A minibinder for a Caballeronia DUF1488 domain-containing protein

Target, the Caballeronia DUF1488 domain-containing protein: MTSKLSIHATISADRASVSFVAFSREQAIQCNITRKALEQCFWAPAGASDERLLKALSDGYERISARVHRKFLAHPSSSVHLDVIDFSS

Starting binder, 94 residues: SGFTLEELIQLAEILLASGPSPADRANLMILYNVMMSLKRMIDAAGGKEEVAPDQMRAMARVAMKVARKLGRVNPRARRRVRRHLRRVRRRQQQ

Co-folded model of the target and the binder:
Amino acid sequence: MTSKLSIHATISADRASVSFVAFSREQAIQCNITRKALEQCFWAPAGASDERLLKALSDGYERISARVHRKFLAHPSSSVHLDVIDFSS
Amino acid sequence: SGFTLEELIQLAEILLASGPSPADRANLMILYNVMMSLKRMIDAAGGKEEVAPDQMRAMARVAMKVARKLGRVNPRARRRVRRHLRRVRRRQQQ
């Protein structure tokens, strides 16, 4: 079965966040989402391995990218940071 | 989109070689690096992974915006892009 790749993501050196690039409104947007957000709002278990953390990003990417899009529209920038607060409603 | 990942990489290379504005060059370099990383992941997977269609369309939009801007002011870039797009269209008709 062929899996679908939406992003290439990099875990930070301190392992507290994941960086990725989203494409919205004909622009590349550098993004960062915290481990806490992936563990608390998506399917990464607390203390998840790197593999599980990246899988949570991939599995949740539709919801994550939609939030990137909304934040980018509100405050256009080449970068967007996502944390738990962005998914609390 | 209609691009394969290889075709979109080739388009980005044409555009980078054509002297885009500093802002467009930065945008193209980010796009190029993402595409090369995806290519490496796909190659390592031995054909078990592919780029999601929505992601291909989003990446293509970035490249095509720059292509249109360059084509307005650089006739050589415009010709190279048009030639590449004709190759892509011929492949799609196979």
């Amino acid at each position: 079965m062929t899996s679908k790749l939406s992003i290439h993501a990099t875990i930070s050196a301190d392992r507290a966040s994941v960086s990725f690039v989203a494409f919205s409104r004909e622009q590349a947007i550098q993004c960062n989402i915290t481990r806490k957000a992936l563990e608390q709002c998506f399917w990464a278990p607390a203390g998840a391995s790197d593999e599980r953390l990246l899988k949570a990003l991939s599995d949740g990417y539709e919801r994550i990218s939609a939030r990137v899009h909304r934040k980018f529209l509100a405050h256009p920038s080449s970068s967007v940071h996502l944390d738990v607060i962005d998914f609390s409603s | 989109s209609g691009f394969t990942l290889e075709e979109l990489i080739q388009l980005a290379e044409i555009l980078l070689a054509s002297g885009p504005s500093p802002a467009d060059r930065a945008n193209l370099m980010i796009l190029y690096n993402v595409m090369m990383s995806l290519k490496r992941m796909i190659d390592a997977a031995g054909g078990k992974e592919e780029v999601a269609p929505d992601q291909m369309r989003a990446m293509a939009r970035v490249a095509m915006k720059v292509a249109r801007k360059l084509g307005r002011v650089n006739p050589r870039a415009r010709r190279r892009v048009r030639r590449h797009l004709r190759r892509v269209r011929r492949r799609q008709q196979q």

The site comprised the target's N-terminal strand and adjoining loops, T2 to H8, and a patch where hydrophobic V21, F23 and A28 lay beside polar E26 and Q27. The binder paired a short strand with the target's N-terminal strand, laid helix 2 across both regions, and brought helix 3 against target F23, E26 and Q27. All structures and binding effects here came from computation, with none measured. Each variant carried replacements in the binder and was compared with the template, the best design up to that point.

1. E49L was predicted to be neutral. On the binder's strand, glutamate had rested against target L5, and leucine touched both L5 and S3. Binder I42 meanwhile lost its contact with L5, perhaps offsetting the gain. The starting design remained the template.

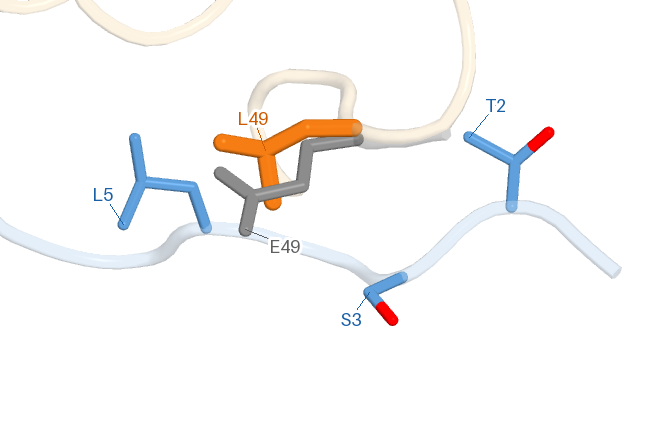
E49L near target T2, S3 and L5, with the old side chain gray, the new one orange and target residues blue. Each close-up shows one of several predicted models, with close polar atoms joined by dashes; only those that persist from model to model count as bonds in the text.

2. The variant with L38F and E49A was predicted to bind better and became the template. In helix 2, leucine had reached only target L5, whereas phenylalanine lay along L5, S6 and I7. Alanine kept the strand's contact with L5, though binder I42 lost its own. The ring's broader coverage was a plausible cause, but neither replacement was tested alone.

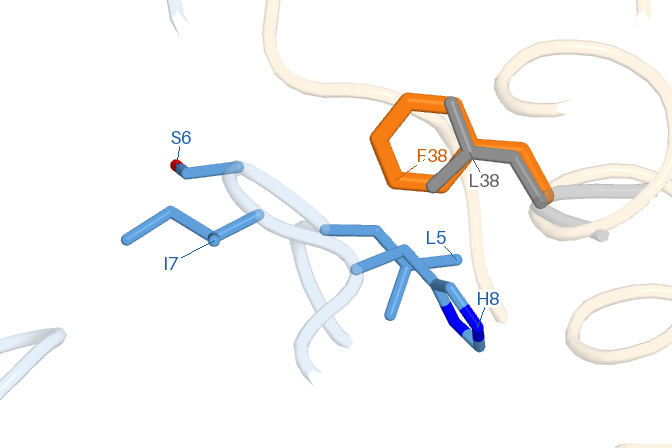
L38F beside target L5, S6, I7 and H8.

3. Together, L31M and F38N were predicted to be very harmful. Methionine met target F23 as leucine had, but asparagine gave up the ring's packing on target L5, S6 and I7 and only grazed H8. Binder E50 also lost packing against target K4, as did binder V62 against F23. A small polar amide was probably a poor substitute for a broad nonpolar face.

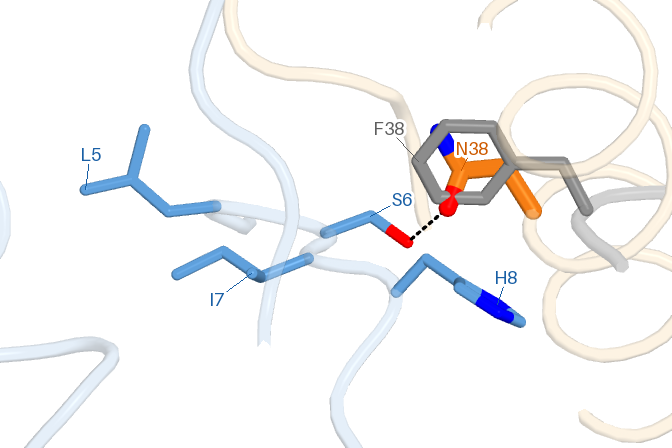
F38N with target residues L5 through H8.

4. M41D with E50L was predicted to be beneficial, and both were carried forward. In helix 2, aspartate traded methionine's packing on target L5 and H8 for a hydrogen bond to H8, a natural partner for a carboxylate. On the strand, leucine kept the packing on target T2 and K4 and the backbone hydrogen bonds with S3 and L5. The salt bridge to K4 disappeared, as did one between binder R68 and target E26, suggesting that neither was essential.

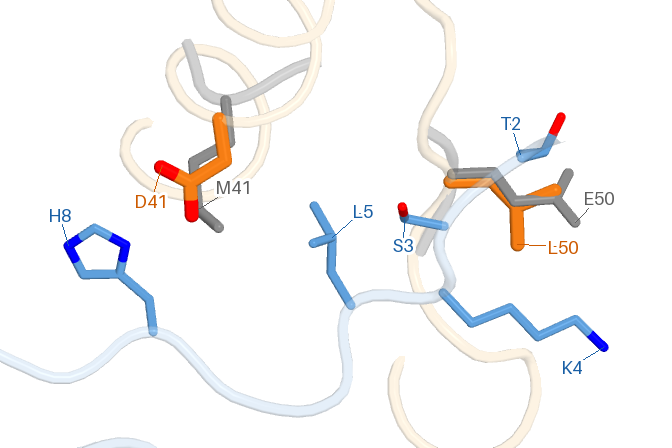
E50L and M41D with target T2, S3, K4, L5 and H8.

5. N27H was predicted to be deleterious. The helix 2 asparagine had touched target Q27 and A28 and hydrogen-bonded to the A28 backbone, while histidine kept only the Q27 contact. Its bulkier ring probably could not place a bonding group where the amide had.

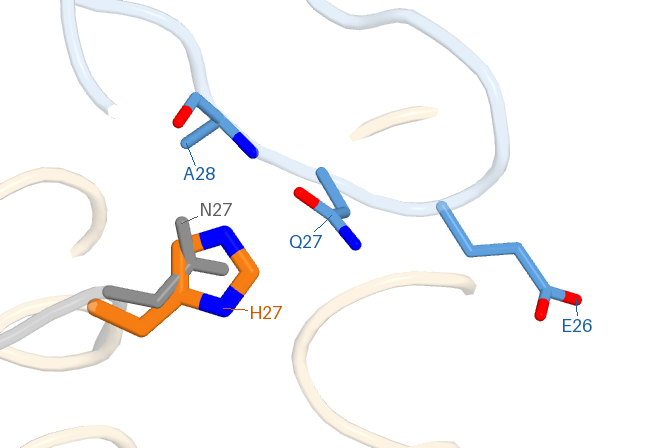
N27H beside target E26, Q27 and A28.

6. With V34L, the design was predicted to bind better, making it the new template. Valine in helix 2 had contacted only target V21 in the preceding template, whereas leucine spanned V21 and F23. Its extra reach across this hydrophobic patch apparently outweighed the loss of binder Q55's hydrogen bond and packing with target S6.

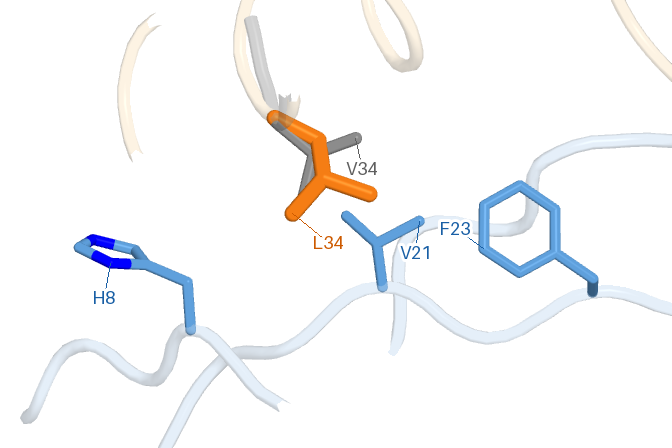
V34L with target H8, V21 and F23.

7. The pair S37T and D41N was predicted to be harmful. Threonine touched target H8 as serine had, but asparagine lost aspartate's hydrogen bond to H8, and binder F38 slipped off target I7 and H8. Since asparagine and aspartate are similar in size, the charge may have mattered, although threonine's added methyl could also have contributed.

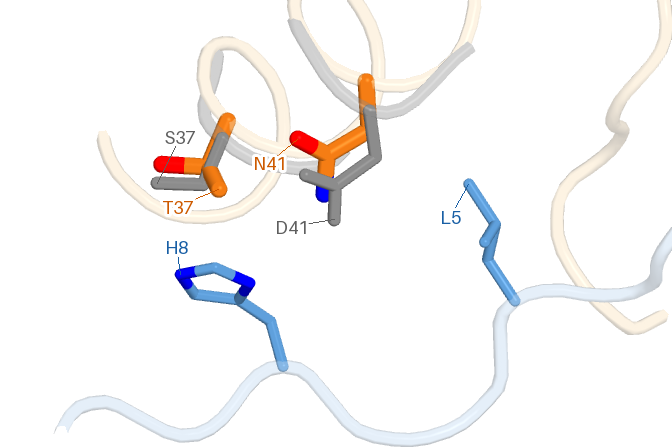
D41N and S37T near target L5 and H8.

8. Carrying Q55Y and V62Y in helix 3, this variant was predicted to bind far worse. Where glutamine had scarcely met the target, Y55 contacted its I7, V21, F23 and Y61 and hydrogen-bonded to the V21 backbone. Y62 kept valine's contacts with target F23 and E26 but lost Q27. Binder K65 gained a salt bridge to E26, yet binder D54 approached the like-charged target E62, and target L5 lost both its packing with binder F38 and its backbone bond with binder A52. Fitting in the rings may have disturbed the strand pairing.

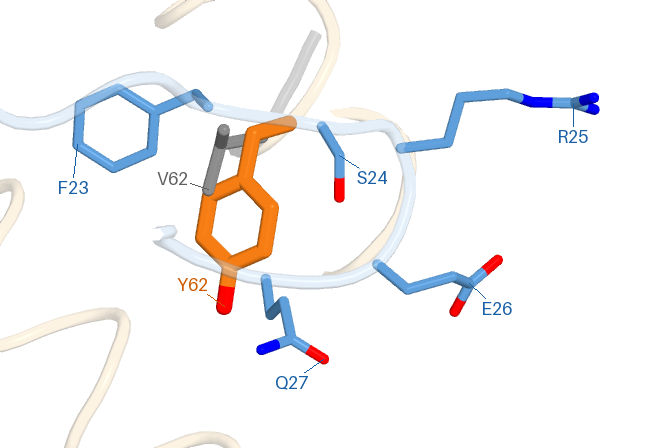
V62Y near target F23 through Q27, with the old binder laid onto the new pose.

9. L50M was predicted to be harmless but no improvement, so leucine stayed. Methionine made the same contacts with target T2 and K4 and the same backbone bonds with S3 and L5. This strand position seemed to work largely through its backbone.

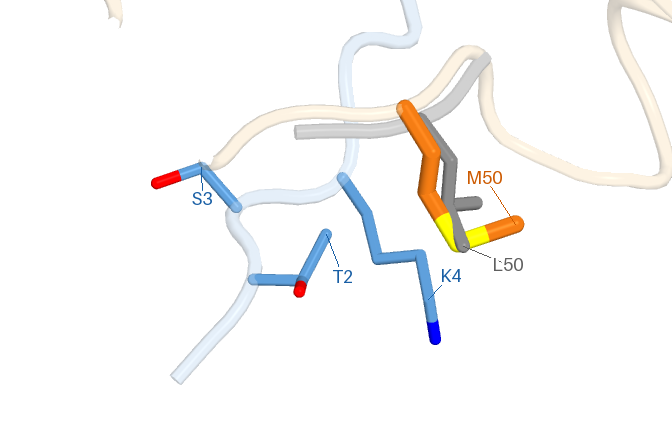
L50M beside target T2, S3 and K4.

10. Combining L34I and F38Y was predicted to be strongly deleterious. Isoleucine, which branches near the backbone as valine does, retained target V21 but lost F23. Tyrosine touched target H8 and bonded to its backbone, but surrendered phenylalanine's packing on L5, S6 and I7. Binder A52 also left S6. The new hydrogen bond apparently could not repay so much lost packing.

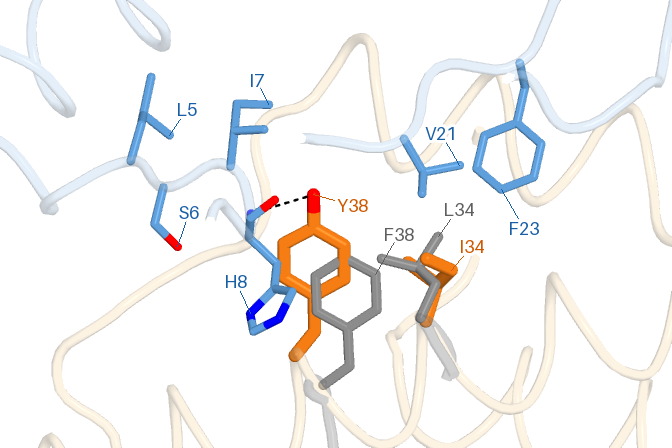
F38Y and L34I with target L5 through H8, V21 and F23.

11. K48V plus V62T gave a design predicted to bind much worse. In the loop before the binder's strand, lysine's backbone bond with target S3 vanished, and valine found no lasting contact. Threonine held target F23 but lost E26 and Q27. The binder shifted, its I30 reaching target Q30 and S78 while its F38 and A49 came off target L5. Either replacement could have prompted that movement.

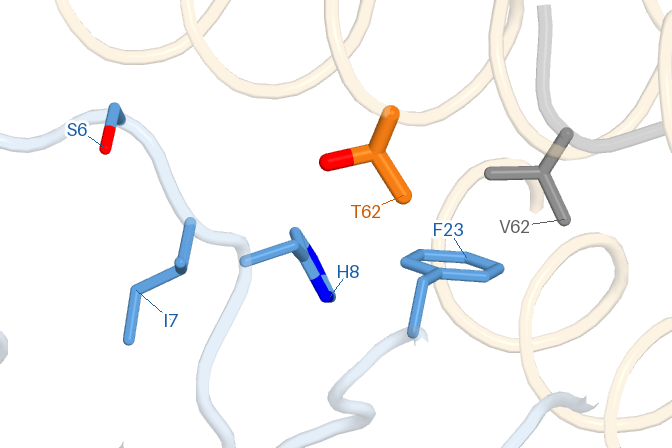
V62T with target S6, I7, H8 and F23, the old binder overlaid on the new pose.

12. Restoring two starting residues, F38L and L50E, was predicted to be harmful. Leucine touched only target L5, where the ring had covered L5 through H8. Glutamate recovered its salt bridge with target K4, and binder Q55 bonded to target S6 again. Those polar gains seemed insufficient to make up for the missing ring.

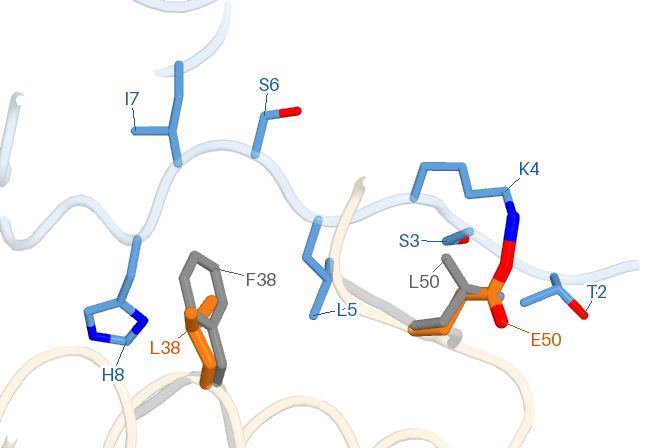
L50E and F38L along target T2 through H8.

13. The D41S and V62L variant was predicted to bind worse. Serine, shorter and uncharged, lost the hydrogen bond to target H8, and binder F38 lost its H8 contact too. Leucine added target A28 to valine's contacts, and binder Q55 regained its bond to target S6. As in variant 7, the losses pointed toward position 41, though leucine's extra bulk could not be ruled out.

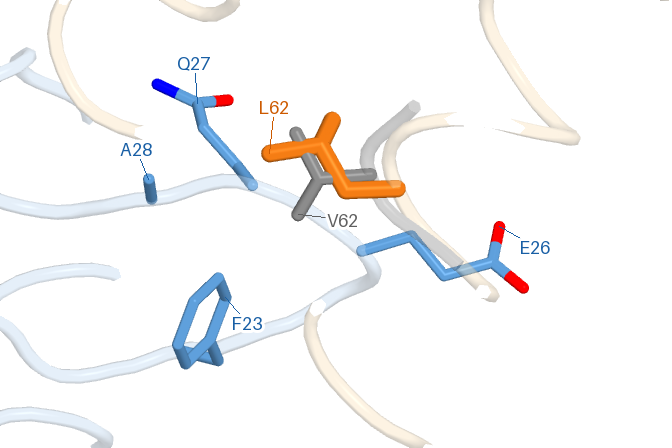
V62L beside target F23, E26, Q27 and A28.

14. L34W together with A58F was predicted to be highly deleterious. Leucine had lain against target V21 and F23, and the helix 3 alanine against F23. The variant could not be placed reliably on the target, so no new contacts explained the result. Two large rings may have overcrowded the space around F23.

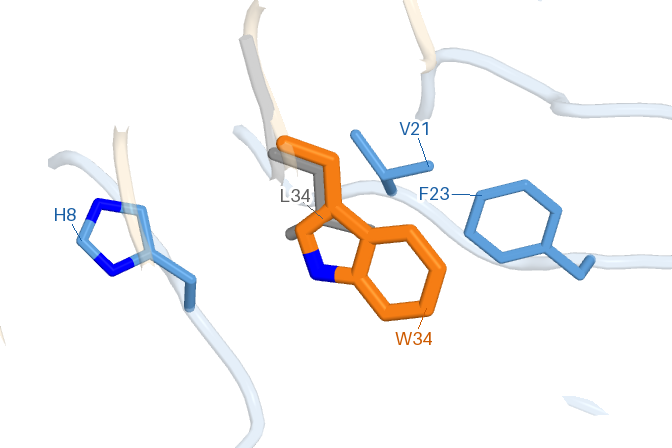
L34W with target H8, V21 and F23.

15. On its own, V62Y was predicted to be very harmful. Tyrosine again kept target F23 and E26 while losing Q27. Binder K48 switched its backbone bond from target S3 to K4, and binder I30 and F38 lost target V21 and L5, respectively. Despite new helix 2 contacts with target S6 and H8, one oversized residue appeared sufficient to upset distant parts of the interface.

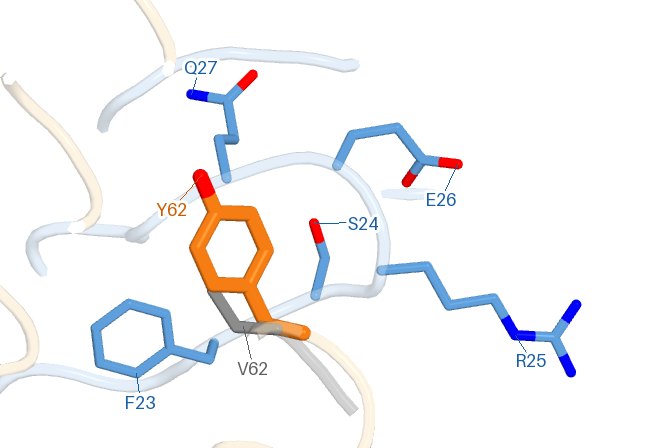
V62Y and target F23 through Q27, with the old binder superimposed on the new pose.

16. With L31F and L34V, the design was predicted to bind far worse. Both helix 2 leucines had contacted target F23, and L34 also V21. No dependable arrangement of the new complex emerged to show what replaced those contacts. Earlier templates had accommodated V34, so crowding by F31, alone or in this combination, was a reasonable suspicion.

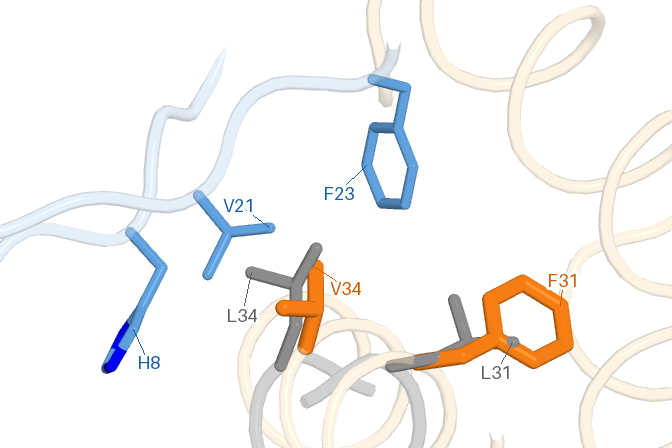
L34V and L31F with target H8, V21 and F23.

17. V62E was predicted to be severely deleterious. Glutamate retained target F23 but lost valine's contacts with E26 and Q27, and binder A52 parted from target S6. A carboxylate was probably ill suited to a spot between a hydrophobic ring and the negatively charged E26.

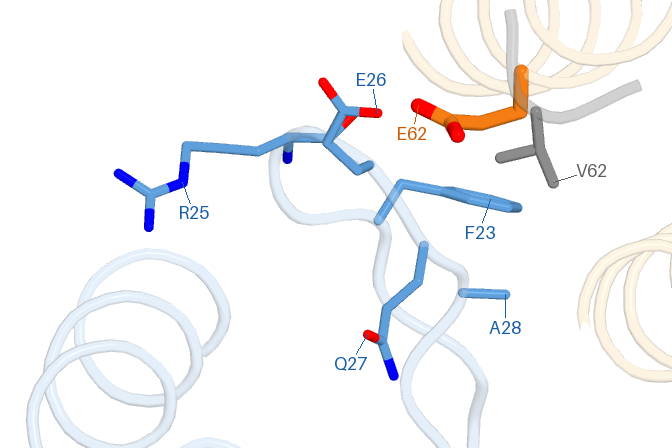
V62E near target F23, R25, E26, Q27 and A28.

The best design was variant 6, which carried V34L, L38F, M41D, E49A and E50L. Its interface was modelled with confidence, and it was predicted to bind far better than the starting binder.

Final sequence: SGFTLEELIQLAEILLASGPSPADRANLMILYNLMMSFKRDIDAAGGKALVAPDQMRAMARVAMKVARKLGRVNPRARRRVRRHLRRVRRRQQQ

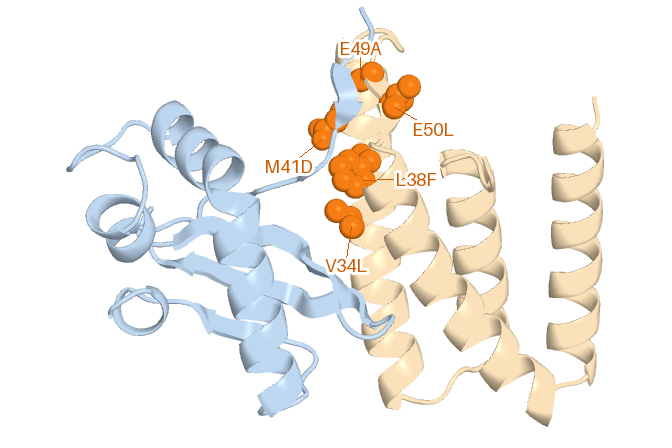
The final complex, with the target pale blue, the binder pale orange and side chains that differ from the start as orange spheres.

The predictions favored a binder whose positions 48, 50 and 52 paired by backbone with target S3 and L5. Side chains at 49 and 50 had some latitude, and a salt bridge to target K4 was dispensable. On helix 2, the preferred set was asparagine at 27 for the target's A28 backbone, leucine at 34 across its V21 and F23, phenylalanine at 38 along its L5 to H8, and aspartate at 41 for its H8. The preferences at 38 and 41 rested only on paired replacements.

Around target F23, the predictions favored modest nonpolar side chains, as in binder L31, A58 and V62. They argued against tyrosine or a negative charge at 62 and, less directly, against aromatic rings at 31, 34 or 58 and polar groups at 38. Extra local contacts were not expected to improve binding when they came at the expense of the strand pairing or binder F38's packing.